# Substitutions in a minibinder against COP9 signalosome complex subunit 2

The target is COP9 signalosome complex subunit 2 from Rhabditida, possibly a single domain of it.

Target sequence: MDLLQHFYETTLDALKDAKNERLWFKTNTKLGKLFFDLHEFGKLEKIVKQLKFSCKNEMGEEDQRKGTQLLEIYALEIQMYTEQKNNKALKSVYELATQAIHTKSAIPHPLILGTIRGNF

Starting binder: GDESDEDDDEDPEERLRRFVRRAMKKAKPILKAMVALQRELREMARENGDDEEARERLEEKEDIAEEAFEDLFDEAAKEFLREQREEEDD

Computed backbone of the complex, before any changes:
């Protein structure tokens, strides 16, 4: 486990230094999915915070061009809160995910849509 | 060069460690290639992007490198999770 986590984190650092935001986001999301499968929800929450921060502009506002990325984050949160049975947080995230879908920022991957819709 | 069969008597954890170390070694040159490709794409955009064919070739190379990167992480994660849950394999 520690070696695999080190593999992810070393790569994330290199991608951040190279300013490859797209692959940094994808790799960090994969690490989050791994933590979800391992039930490491504390570590998953830290990943979600980092991903959400990456979707904000310099003014601290949500970047409208990041709609697809936001939906991926919300799908992770929906899975996490469903497993934790945190219905209050689940309702809040579901409302955010619905709003992001209505903005039509991107067409998310069908599995992500199914995760959001299947949990509602 | 890895010996594929004669070292297979190792326990599963040692096999996983070797697999992840190999993935880390493969990731470095792919990352270097991706940094170079991103740099070229940024320089083409500054030159007013007048060669669409060259831009498309660089973007295709970037997509291939991204897929290779993702495969390394997916394989490592699948191997780890399979060993964690390997008591009732269906």
């Amino acid at each position: 486990m520690d070696l695999l986590q080190h593999f992810y984190e070393t790569t994330l650092d290199a991608l951040k230094d190279a300013k490859n935001e797209r692959l940094w986001f994808k790799t960090n999301t994969k690490l989050g999915k791994l933590f979800f499968d391992l039930h490491e929800f504390g570590k998953l929450e830290k990943i979600v915070k980092q991903l959400k921060f990456s979707c904000k502009n310099e003014m601290g506002e949500e970047d409208q061009r990041k709609g697809t990325q936001l939906l991926e984050i919300y799908a992770l949160e929906i899975q996490m809160y469903t497993e934790q049975k945190n219905n209050k947080a689940l309702k809040s995230v579901y409302e955010l995910a619905t709003q992001a879908i209505h903005t039509k920022s991107a067409i998310p991957h069908p599995l992500i849509l199914g995760t959001i819709r299947g949990n509602f | 060069g890895d010996e594929s069969d004669e070292d297979d008597d190792e326990d599963p954890e040692e096999r996983l460690r070797r697999f992840v170390r190999r993935a880390m070694k493969k990731a470095k040159p792919i990352l270097k290639a991706m940094v170079a490709l991103q740099r070229e794409l940024r320089e083409m955009a500054r030159e007013n992007g007048d060669d669409e064919e060259a831009r498309e070739r660089l973007e295709e190379k970037e997509d291939i490198a991204e897929e290779a990167f993702e495969d390394l992480f997916d394989e490592a994660a699948k191997e780890f999770l399979r060993e964690q849950r390997e008591e009732e394999d269906d």

All structures and binding changes described here are computed predictions, not laboratory measurements.

## Step 1: A23M + E70R

The starting binder is the first template. Its A23, in helix 1, packs against target F7; E70, in helix 2, forms a salt bridge with target K26 and touches K30. Predicted affinity decreases, and the variant cannot be placed reliably. Arginine may be repelled by the lysines, though methionine could also contribute.

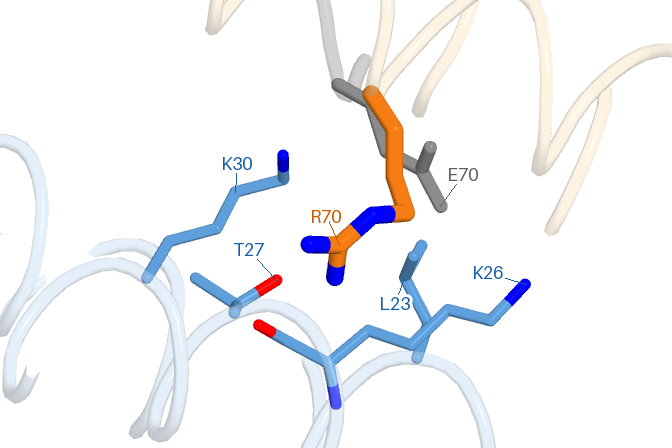
E70R overlaid on the template's pose near target L23, K26, T27 and K30, with the old side chain gray, the new one orange and target residues blue. These views use one predicted model apiece and draw its polar contacts as dashes; a bond that most other predictions lack is treated as absent in the text.

## Step 2: Q38F + F80I

Binder Q38 (helix 1) grazes target N20, while F80 (helix 2) lies against target M1, L4 and L38. Computed binding goes down, leaving the pose uncertain. Isoleucine may cover this hydrophobic patch poorly, or phenylalanine may not suit the polar loop residue N20.

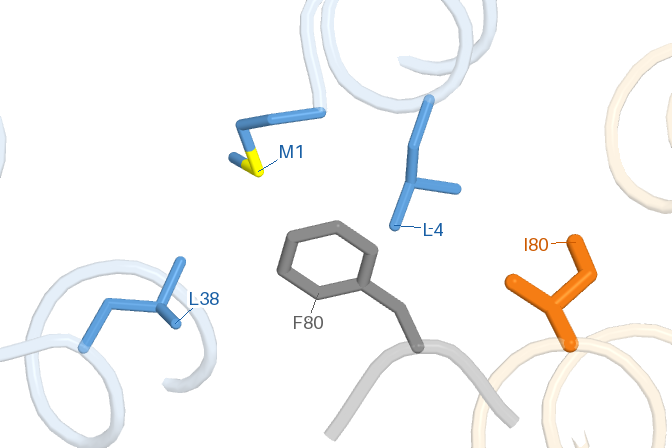
F80I overlaid on the template's pose, with target M1, L4 and L38.

## Step 3: E62N + D74W

In binder helix 2, E62 brushes target R22 and D74 pairs with target K30. The variant comes out behind in the prediction, without a dependable pose. Removing two acids that face basic residues plausibly costs electrostatic attraction.

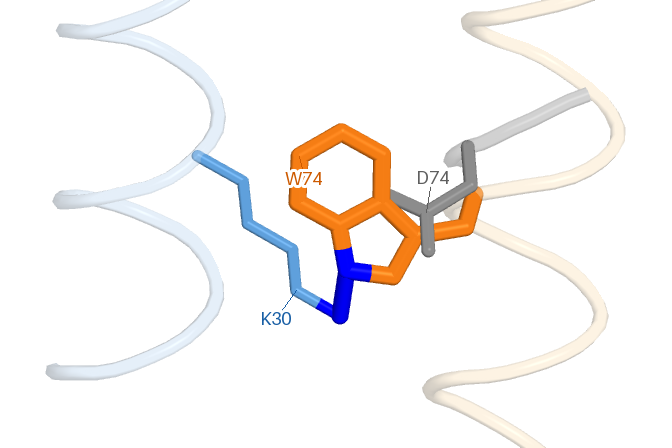
D74W beside target K30.

## Step 4: F69Y + F80L

Binder F69 (helix 2) contacts target T11 and L23, and F80 covers target M1, L4 and L38. The pair is predicted to be deleterious, and no clear binding mode emerges. Tyrosine may crowd its site, while leucine, like isoleucine, lacks the broad ring of F80.

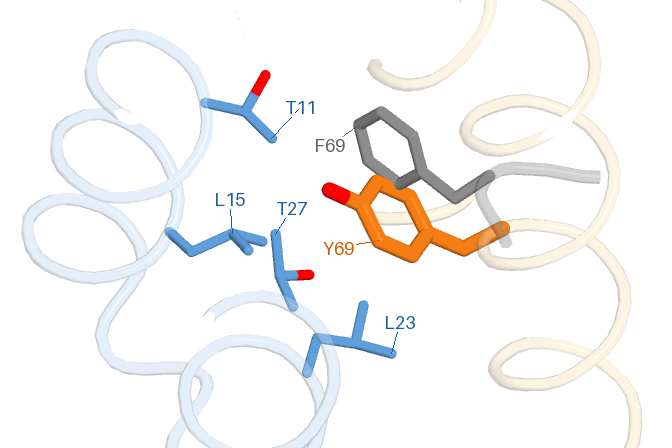
F69Y with target T11, L15, L23 and T27.

## Step 5: E66H + A77L

In binder helix 2, E66 rests on target L23 and forms a salt bridge with K26; A77 lightly touches target L4, Y8 and L34. Predicted affinity falls and the placement becomes doubtful. Loss of the acid or crowding by leucine could be responsible.

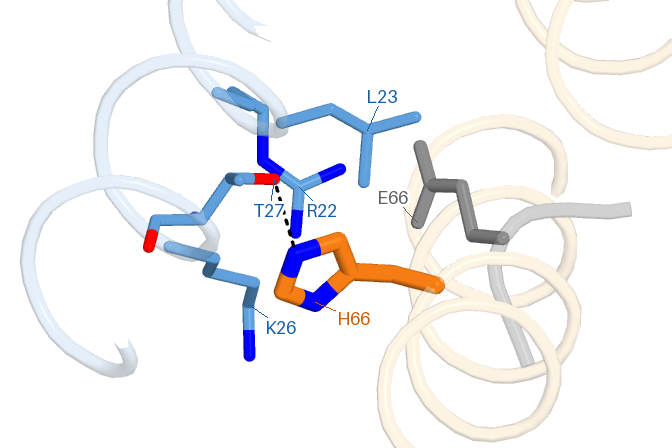
E66H with target R22, L23, K26 and T27.

## Step 6: E66V + A76L

Binder E66 again gives up its charge beside target K26 and L23, while A76 (helix 2) only skims target L4 and F7. Computed binding goes down, with no trustworthy pose. Both E66 replacements are consistent with a useful salt bridge, although each accompanies a larger side chain elsewhere.

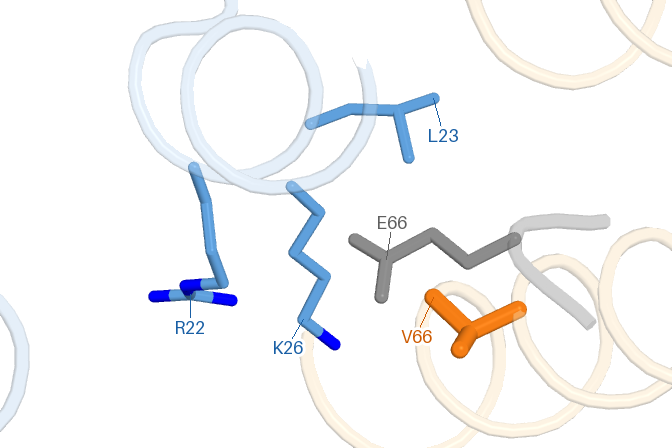
E66V overlaid on the template's pose, with target R22, L23 and K26.

## Step 7: M24E + E62M

Binder M24 (helix 1) packs against target F7, and E62 sits at the edge of target R22. This combination comes out behind in the prediction, its orientation unresolved. The chemistry appears mismatched at both sites: an acid faces an aromatic ring, and a nonpolar chain faces arginine.

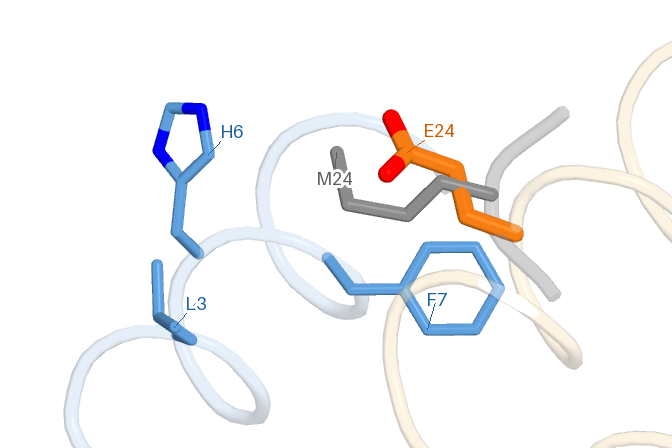
M24E with target L3, H6 and F7.

## Step 8: L37V + F73M + A76S

Binder L37 (helix 1) has no persistent target contact. F73 (helix 2) packs against target F7, Y8, T11 and T27 and hydrogen-bonds with Y8 through a backbone group; A76 skims target L4 and F7. Predicted affinity increases, and this variant becomes the template.

The pose shifts, with M73 and S76 both against target F7 and V37 still off the interface. Binder L16, V20 and E62 gain target H6, T10 and R22, respectively, while R17 loses L3 and V20 loses L3 and L4. Flexible methionine may allow the helices to settle differently, but its contribution is not isolated.

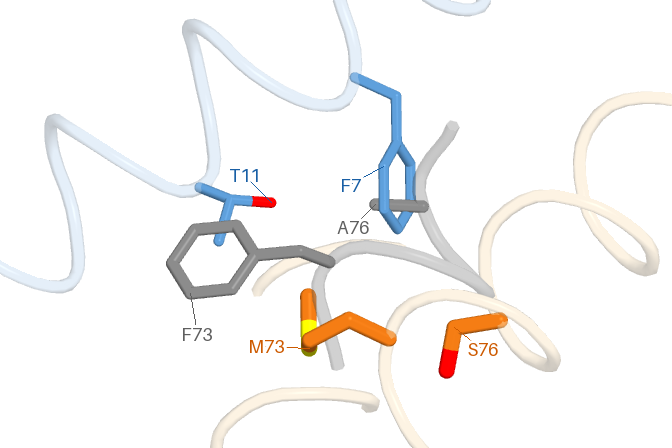
F73M + A76S near target F7 and T11, with the old binder overlaid on the new pose.

## Step 9: F69W + E70K

Binder F69 now contacts target L15 and L23, while E70 lies along target K26 and K30, forming a salt bridge with K26. Computed binding drops sharply, and no reliable pose remains. Tryptophan may be too bulky, and lysine, like arginine earlier, brings positive charge to a positive patch.

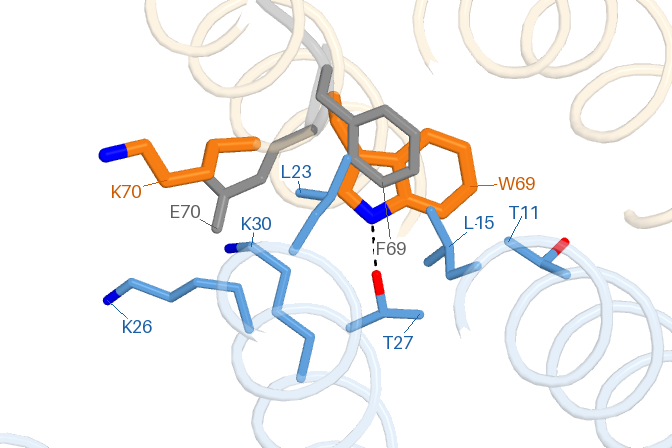
F69W + E70K with target T11, L15, L23, K26, T27 and K30.

## Step 10: V20Y + R46L

In binder helix 1, V20 touches target F7 and T10, whereas R46 makes no lasting target contact. The substitutions are predicted to be deleterious, and the complex is poorly defined. Tyrosine may not fit in valine's space; the contacts say little about R46L.

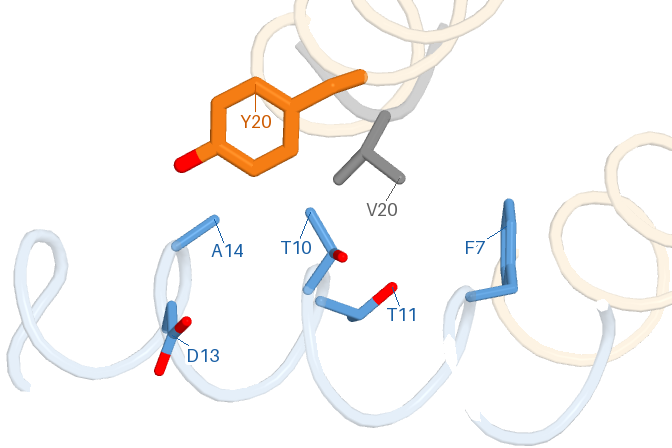
V20Y overlaid on the template's pose, with target F7, T10, T11, D13 and A14.

## Step 11: V20T + M24F

Binder V20 sits against target F7 and T10, and M24 now against target A14 and L15. Predicted affinity decreases steeply, without a credible pose. Threonine adds polarity to a largely nonpolar contact, and a rigid ring may fit less readily than methionine.

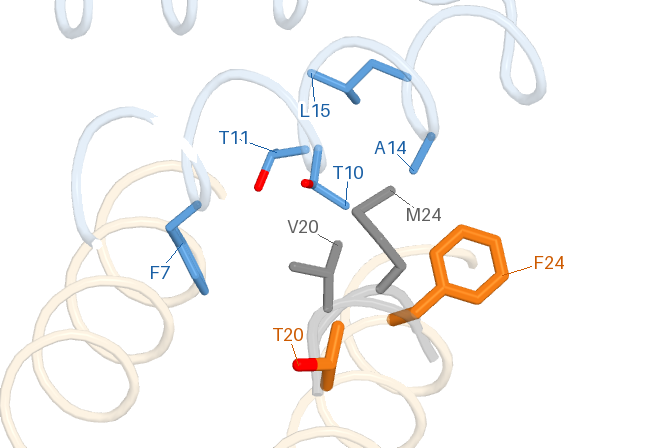
V20T + M24F overlaid on the template's pose, with target F7, T10, T11, A14 and L15.

## Step 12: M24W + F69Y

Binder M24 and F69 share target L15, and also touch A14 and L23, respectively. The variant comes out behind in the prediction and cannot be positioned with confidence. Enlarging both side chains may overfill their shared site.

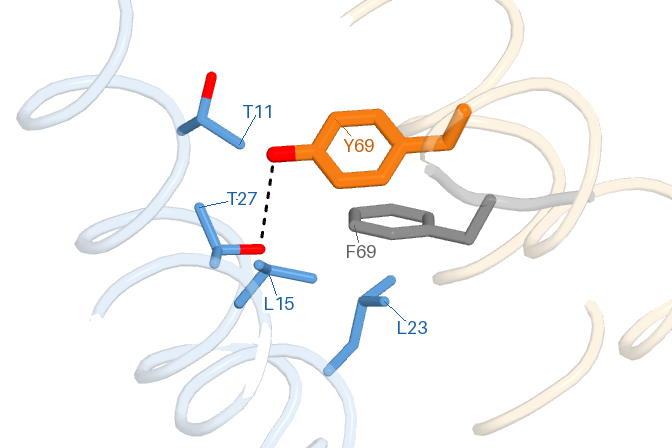
F69Y with target T11, L15, L23 and T27.

## Step 13: L41I + F80Y

Binder L41 (helix 1) lacks a steady target contact, and F80 now rests on target L3. Computed binding goes up, so both substitutions enter the template.

Y80 reaches target L3 and F7, while I41 stays off the interface. Binder E13 gains a hydrogen bond to target H6, and M34 meets target R22. However, binder M73 loses target F7, and E66 leaves target L23 and nears the like-charged target E72. Keeping a ring at position 80 may help, although L41I could act indirectly.

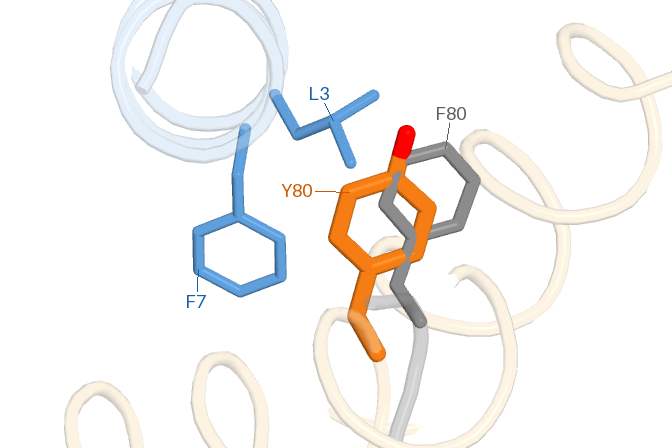
F80Y with target L3 and F7.

## Step 14: F69L + E83T

In binder helix 2, F69 contacts target L15 and L23, while E83 has no regular partner on the target. Predicted affinity increases greatly, and the pair is carried forward.

The pose shifts again: L69 meets target T11, and T83 makes no steady contact. Binder R17 and V20 regain target L3, and A23 gains target F7; E13 loses target H6, and L16 loses H6 and F7. Given the results with tyrosine and tryptophan, a smaller residue at 69 probably eases packing, though E83T may contribute.

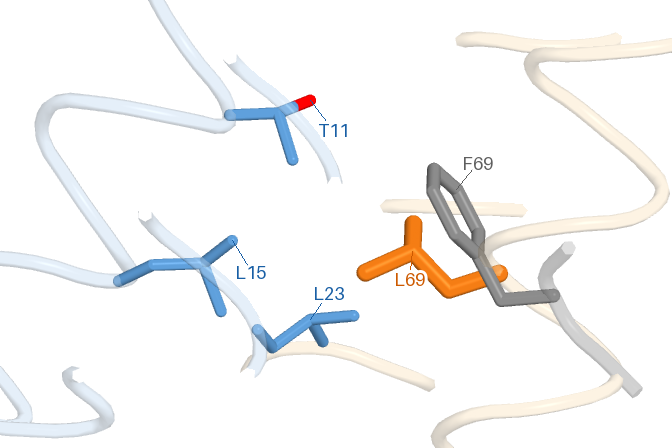
F69L near target T11, L15 and L23, with the old binder overlaid on the new pose.

## Step 15: R17S + V20L + L81D

Binder R17 (helix 1) touches target L3, V20 touches L3 and F7, and L81 (helix 2) lies against target L34 and L38. Computed binding goes down.

S17 hardly reaches target L3, L20 contacts L3 and L4, and D81 has no steady partner. Binder A77 also loses target L34. Reduced nonpolar packing by both helices is a likely cause.

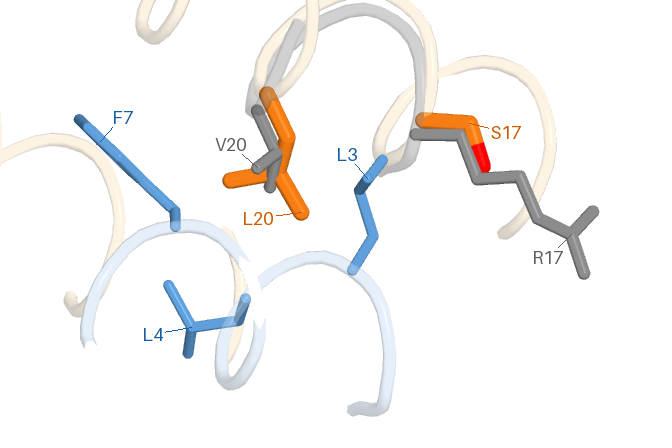
V20L + R17S with target L3, L4 and F7.

## Step 16: M34L + Q38H

In binder helix 1, M34 packs against target L23 and Q38 against target N20. The pair is predicted to be beneficial and joins the template.

Binder L34 and H38 keep those contacts, and H38 adds a hydrogen bond to the target K19 backbone. Binder V35 gains target A14, R42 gains target K19, and E66 forms a salt bridge with target K26. Meanwhile, V20 and A23 lose target F7, and L69 loses target T11. Histidine may suit this loop because it offers a hydrogen bond that phenylalanine cannot, but M34L may share the credit.

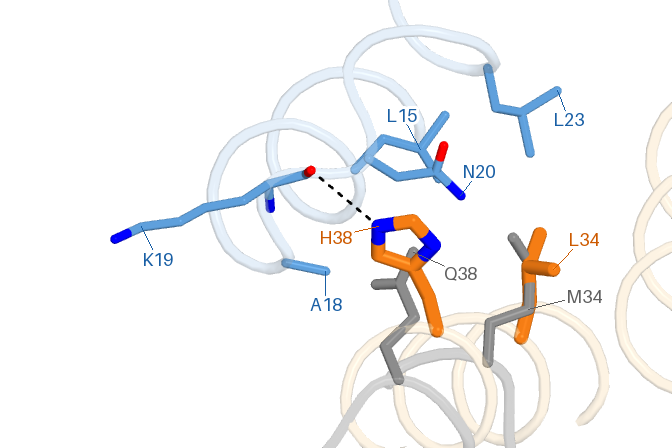
Q38H + M34L with target L15, A18, K19, N20 and L23.

## Final design

The best design carries M34L + L37V + Q38H + L41I + F69L + F73M + A76S + F80Y + E83T. It comes out far ahead of the starting binder in the prediction, with a confidently modelled interface.

Final binder: GDESDEDDDEDPEERLRRFVRRAMKKAKPILKALVAVHREIREMARENGDDEEARERLEEKEDIAEEALEDLMDESAKEYLRTQREEEDD

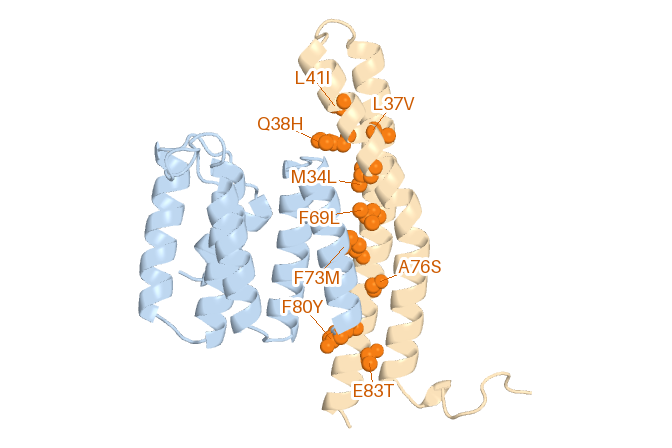
The final complex, with the target pale blue, the binder pale orange and side chains that differ from the start as orange spheres.

## What the target wants from a binder

The predictions favor moderately sized nonpolar side chains along the target's helical face. Binder V20, M24 and A27 cover target L3 and F7, while L31, L34 and V35 cover T11, A14, A18 and L23. Binder M73 spans target F7, Y8, T11 and T27, with small S76 and A77 nearby and leucine favored at 69. An aromatic residue at binder 80 suits target M1, L4 and L38, and a hydrophobic one at 81 suits target L34 and L38.

The polar edge favors complementary groups. Acidic binder E66, E70 and D74 pair with target R22, K26 and K30, while H38 and E62 hydrogen-bond to the target's K19–N20 loop.

The predictions disfavor removing or reversing those acidic charges, placing aromatic rings at binder 20 or 24, enlarging 69, 76 or 77, using an aliphatic residue at 80, and putting an acid at 24 or 81. Because every step combines substitutions, these preferences remain inferences.